Client: My target is a DM13 domain-containing protein from Deinococcus: MTLPHTLSHSLLAAALLLLPSVAQTTPVPSKTVLASGPLLNLDGQEVGQVHLEQQDGRVYVQVRGAGRAAGANLELLVSASSRALRAGDHGGPGQGAIRISSIQRGDVRSLLPATLLPSSVRSVWVWCPAVKLPSARALLNRSAQ

The starting minibinder is: SNSEYKKELEEELEYYMEEYRDELDELYEKFEELDDDLTDDEKIDKVLRKFMPNLDPEAFEPFYHLLKRFIKFKRKR

Modelled complex:
Amino acid sequence: MTLPHTLSHSLLAAALLLLPSVAQTTPVPSKTVLASGPLLNLDGQEVGQVHLEQQDGRVYVQVRGAGRAAGANLELLVSASSRALRAGDHGGPGQGAIRISSIQRGDVRSLLPATLLPSSVRSVWVWCPAVKLPSARALLNRSAQ
Amino acid sequence: SNSEYKKELEEELEYYMEEYRDELDELYEKFEELDDDLTDDEKIDKVLRKFMPNLDPEAFEPFYHLLKRFIKFKRKR
């Protein structure tokens, strides 16, 4: 599984540099940001950032600034909806919101389950189940390509 | 897009305020009974700690911001 089937661009770089040169210097990005958005509290203040990142064939939800309370038990949810969650509804933001991680500190990097299409993630929520309110949430903006 | 995002935030707040209307109305009454020498933030902190003393630490902050926005909503008209 370590074979060079992934080196189409490496072959081009190698052809330019290996006759008779050392390793090429062209950087290859290690991750790609698919979507991002500011993390806002209920007062509308930006408290952090959310990135949806692709790295090594996997997709991660990267959250920074989700809260600083020691021992806090918050949930990281993803949703296909950009609309506000009704507090009385079960399961967090929207009817299809999915919990992907717990948060005890303000920063988290969680694997997006492979069963979810990255393109279907429209919002990310830091959810407080004790009072059924978001501590913060982000609407994701896609990197248009 | 900025106006669309701002509109969605206002709808979200109105939704949560309506879901907690009874609690927010009671807390607002207690907020108004406090000494005018206190700042709004000091009053909100006192009201939540006195009348909702069992809030978990992670629940205090979101509820604080919801009440603060509710007070602003009440003061606008």

Where do they meet?

Consultant: Binder helices 1 and 3 cover target strand residues including L40, W125, L133, P134 and R137, plus loops around L42, L85 and V131. All structures here are predicted, and the binding outcomes are computed from them, not measured.

Client: What about Y16L? This helix 1 tyrosine touches target L42, A87, L133 and P134 and hydrogen-bonds to the L85 backbone.

Consultant: Predicted binding is much weaker, with no reliable placement of the binder. Leucine probably cannot replace the ring's reach or its hydrogen bond.

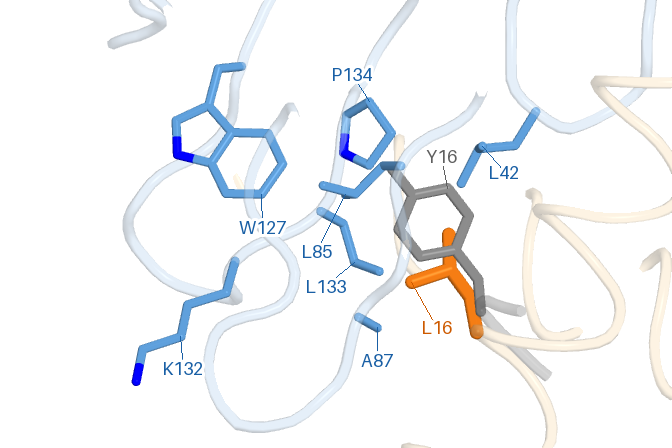
Y16L near target L85, L133 and P134, with the old side chain gray, the new one orange and target residues blue. Here and below, any dashes link polar atoms that lie close in one sampled model; a bond that most other predictions lack is treated as absent in the text.

Client: In helix 3, P62 rests against target L133 and S135. How does P62M fare?

Consultant: It ranks far lower and yields no trustworthy complex. A long, flexible methionine may fit poorly where compact proline sits.

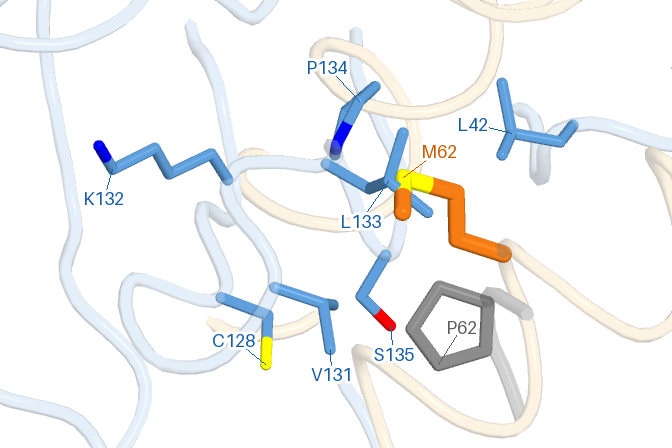
P62M beside target L133, P134 and S135.

Client: And E58L/L66M, also in helix 3? E58 meets target A72, N73 and L74, while L66 touches L133.

Consultant: The pair is predicted to be very damaging. The binding mode becomes uncertain, and neither edit can be blamed individually.

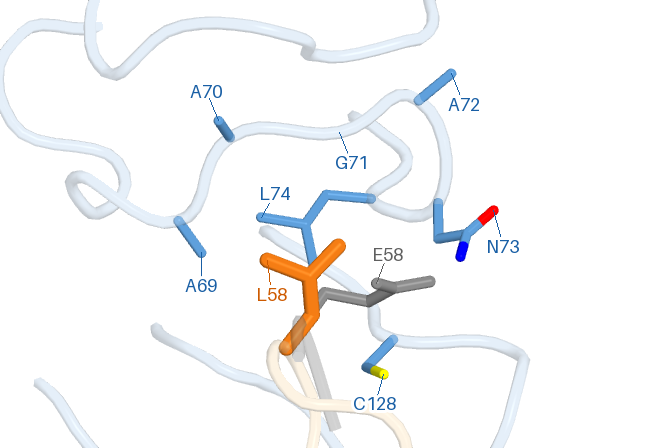
E58L with target A72, N73 and L74.

Client: What of E8T/A59W? E8 in helix 1 grazes target S82, and A59 in helix 3 contacts V131.

Consultant: Predicted affinity is lower. T8 reaches target L139 and W59 meets N73 and A130, but binder Y16 loses target L42 and A87. Tryptophan's bulk may disturb the fit, though the edits aren't separated.

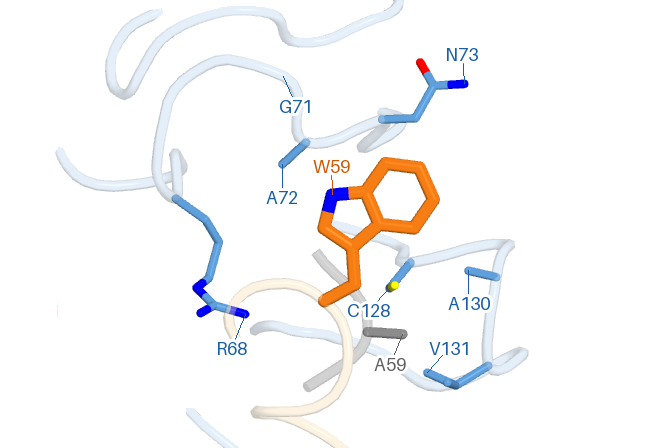
A59W near target N73, A130 and V131.

Client: Y20 in helix 1 lies against target L133 and hydrogen-bonds to the V131 backbone. What does Y20I do?

Consultant: It is computed to be highly unfavorable, leaving no dependable pose. Isoleucine is shorter and has no hydroxyl, so it presumably cannot bridge to that backbone.

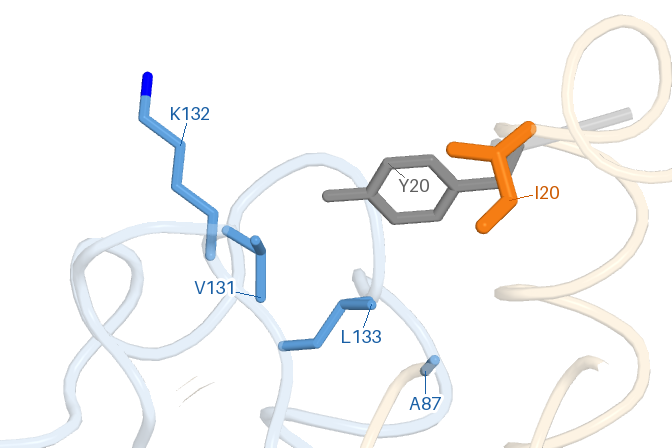
Y20I beside target V131 and L133.

Client: How about L66I alone, at the contact with target L133?

Consultant: The mutant ranks far lower and cannot be placed with confidence. Hydrophobicity is retained, so shape may matter: isoleucine branches closer to the backbone.

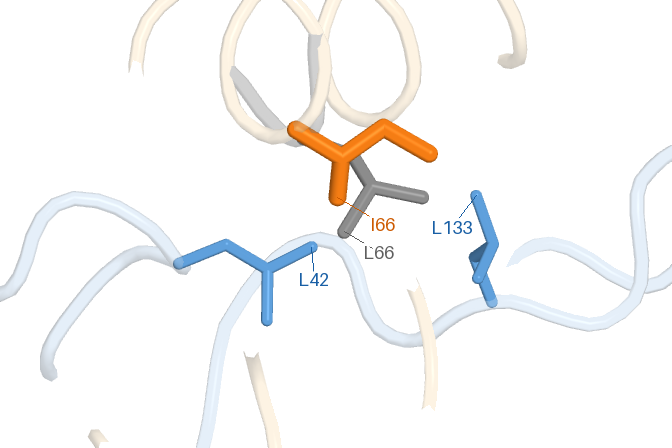
L66I with target L42 and L133.

Client: F63 in helix 3 only brushes target V131 and L133. What happens with F63P?

Consultant: Predicted binding is stronger, making this the best design so far. P63 sits against both residues. Binder Y15 and Y16 gain target A84 but lose A87, Y16 also loses L42, and binder Y20 now bonds to the target K132 backbone. Proline can fit near a helix's start and may let the binder settle closer.

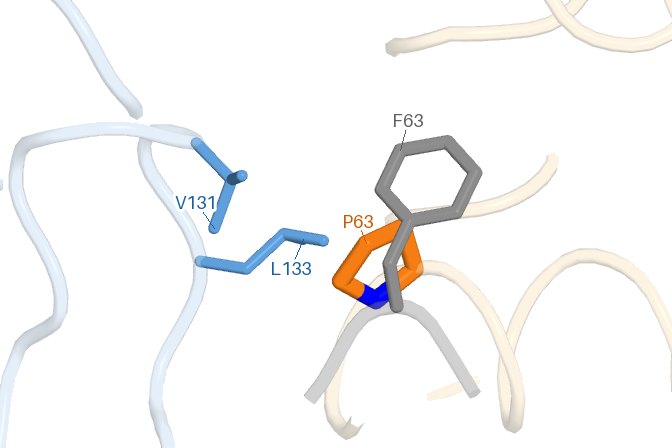
F63P beside target V131 and L133.

Client: On that design, L9 in helix 1 touches target L42 and G44, and H65 in helix 3 touches L42 and D43. What about L9I/H65S?

Consultant: Together they are predicted to be advantageous, and both carry forward. I9 adds target L40 to its contacts, while S65 hydrogen-bonds to target D43. Either the extra nonpolar packing or the small donor facing an acid could be responsible.

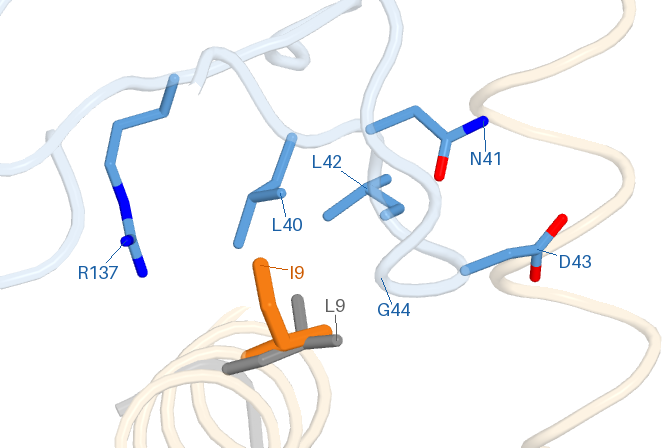
L9I among target L40, L42 and G44.

Client: Y16 now contacts target A84, L133 and P134, still bonding to L85. How does Y16K do?

Consultant: Predicted affinity is much lower. The binder shifts, and K16 keeps only target L133. A flexible, charged chain seems ill suited to this largely nonpolar patch.

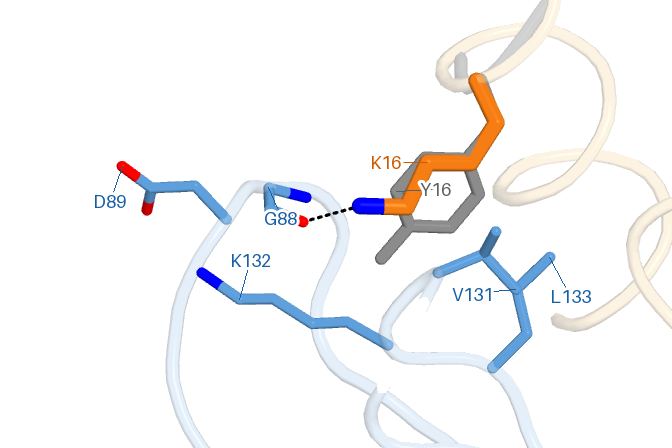
Y16K near target V131, K132 and L133.

Client: And Y16V, replacing the same contacts?

Consultant: That is computed to be strongly unfavorable, with no convincing complex. Valine is probably too short to span the patch, and its side chain cannot hydrogen-bond.

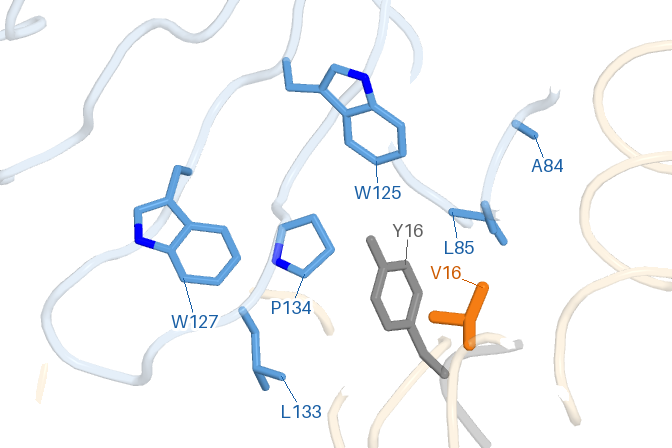
Y16V with target A84, L85, L133 and P134.

Client: What about E8D/E58R? Here E8 touches target L139, and E58 skims A70 and G71.

Consultant: The pair is predicted to be tolerated, ranking about level, so the best design so far stands. D8 keeps target L139 and R58 lies against G71. Even a charge reversal passes, suggesting these positions are peripheral.

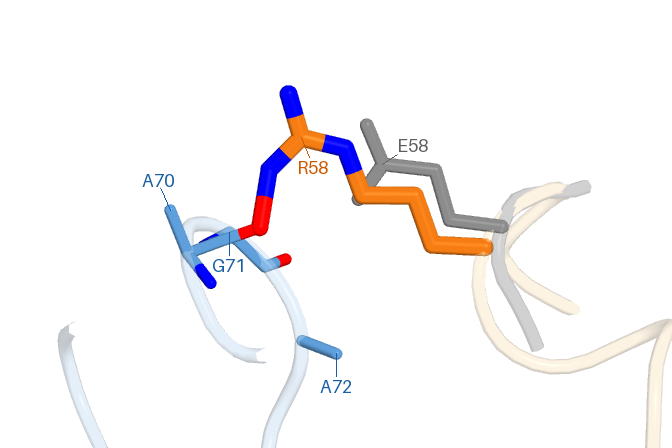
E58R beside target A70, G71 and A72.

Client: Y16 has its ring on target L133 and P134 and its bond to L85. What does Y16F give?

Consultant: Much weaker predicted binding. F16 retains target L133 and P134 and touches W127, but the A84 contact and the L85 bond are gone. Since only the hydroxyl is removed, that bond likely matters greatly.

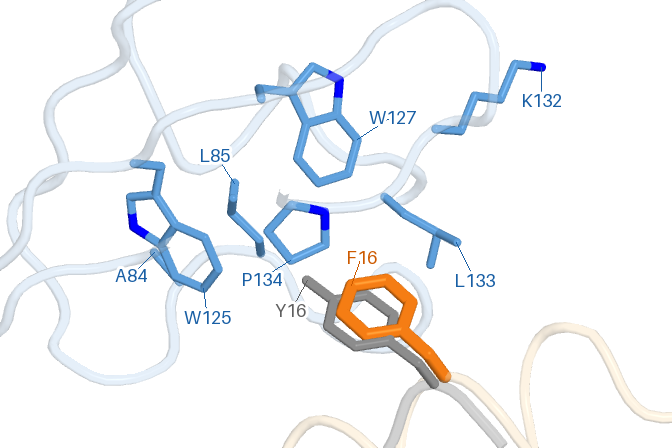
Y16F among target L85, W127, L133 and P134.

Client: E12 in helix 1 contacts target L42 and W125 and forms a salt bridge with R137. How is E12F?

Consultant: It ranks lower. F12 touches all three, plus target A84, without the salt bridge. The ring may be too bulky here to repay that loss.

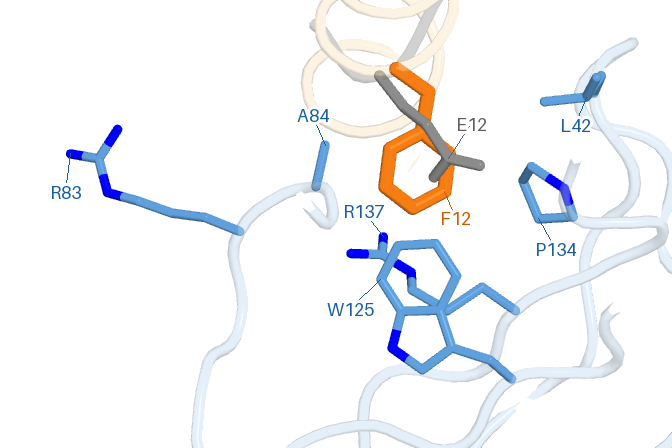
E12F with target L42, A84, W125 and R137.

Client: And Y20W/P62V? Y20 touches target K132 and L133 and bonds to the K132 backbone, while P62 covers L133, P134 and S135.

Consultant: Predicted affinity falls sharply, and no credible pose emerges. Both edits alter contacts around target L133, so either could be the cause.

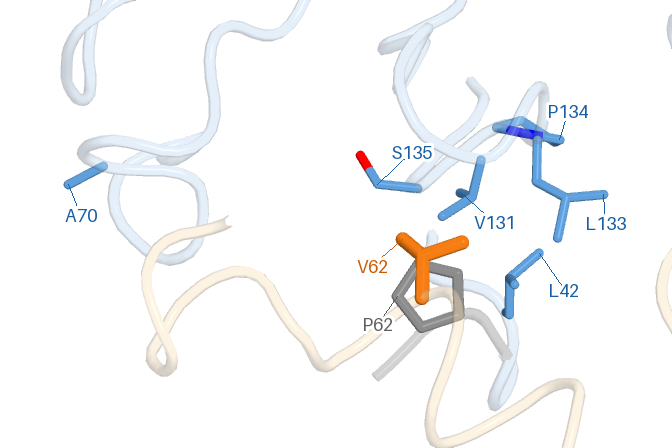
P62V near target L133, P134 and S135.

Client: L66 still leans on target L133. What about L66F?

Consultant: It is predicted to be severely damaging, with the binder's position unresolved. Given L66I, the spot appears to need leucine's particular shape, beyond a merely hydrophobic side chain.

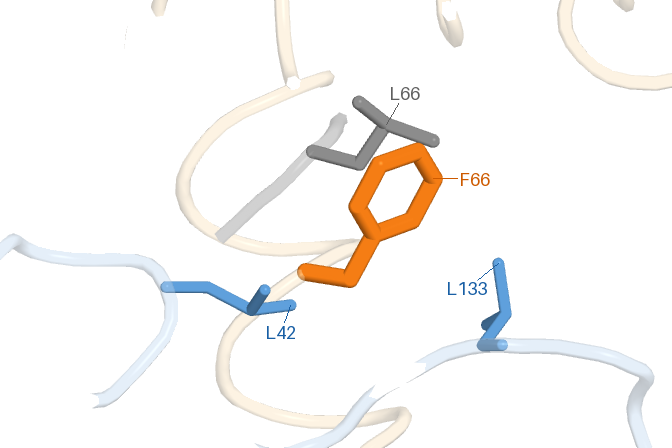
L66F beside target L42 and L133.

Client: How does E12W fare in place of the glutamate touching target L42, W125 and R137?

Consultant: Predicted binding is weaker. W12 spreads over those residues plus target P134 and A136, giving up the salt bridge. As with phenylalanine, broader contact may come with crowding.

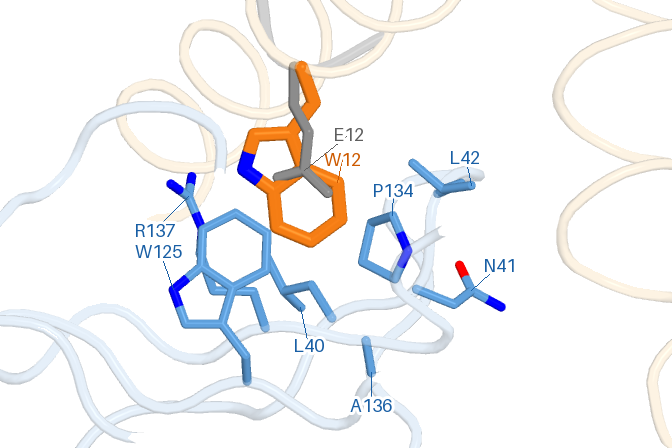
E12W among target L42, W125, P134 and R137.

Client: And E12I, at that same salt-bridging position?

Consultant: It is computed to be favorable and becomes the best design so far. I12 nestles against target W125 and R137, and binder Y16 gains target W127. The salt bridge is therefore dispensable in these predictions, and a compact hydrophobic residue probably fits better than the aromatics.

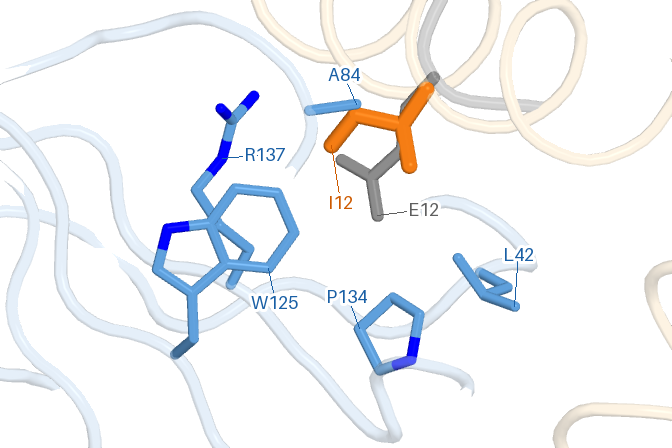
E12I beside target W125 and R137.

Client: What of Y16Q/D37S? Y16 touches target A84, W127, L133 and P134 and bonds to L85; D37, in a binder loop, has no consistent target contact.

Consultant: This mutant ranks far lower and has no reliable binding mode. Losing tyrosine is the likelier cause, given the other edits there, although D37S isn't tested alone.

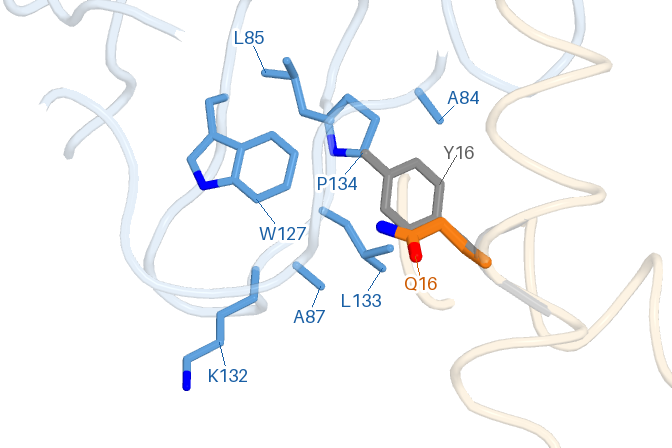
Y16Q with target L85, W127, L133 and P134.

Client: Which design comes out best overall?

Consultant: The one carrying L9I/E12I/F63P/H65S, which ranks far higher than the start and has a confidently predicted interface: SNSEYKKEIEEILEYYMEEYRDELDELYEKFEELDDDLTDDEKIDKVLRKFMPNLDPEAFEPPYSLLKRFIKFKRKR

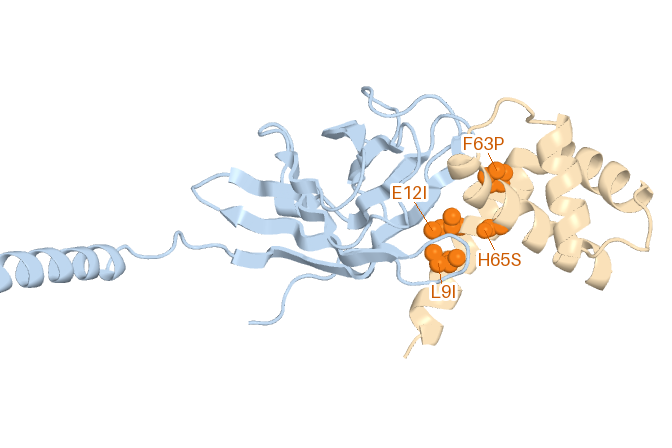
The whole final complex, with the target pale blue, the binder pale orange and side chains that differ from the start as orange spheres.

Client: So what does this target want from a binder?

Consultant: The predictions favor close packing around target L133, supported by hydrogen bonds to the target backbone. That means tyrosine at binder 16, bonding to target L85, and at binder 20, bonding to target K132. In helix 3, they favor prolines at 62 and 63 and leucine at 66, all touching target L133.

Along helix 1, they favor isoleucine at 12 against target W125 and R137. Isoleucine at 9, facing target L40 and L42, and serine at 65, bonding to target D43, are supported only as a pair. Binder positions 8 and 58 accept at least some change.

They disfavor replacing either tyrosine, lengthening position 62, reshaping 66 or putting large aromatics at 12. Here, a side chain's fit appears to count for more than how many residues it touches.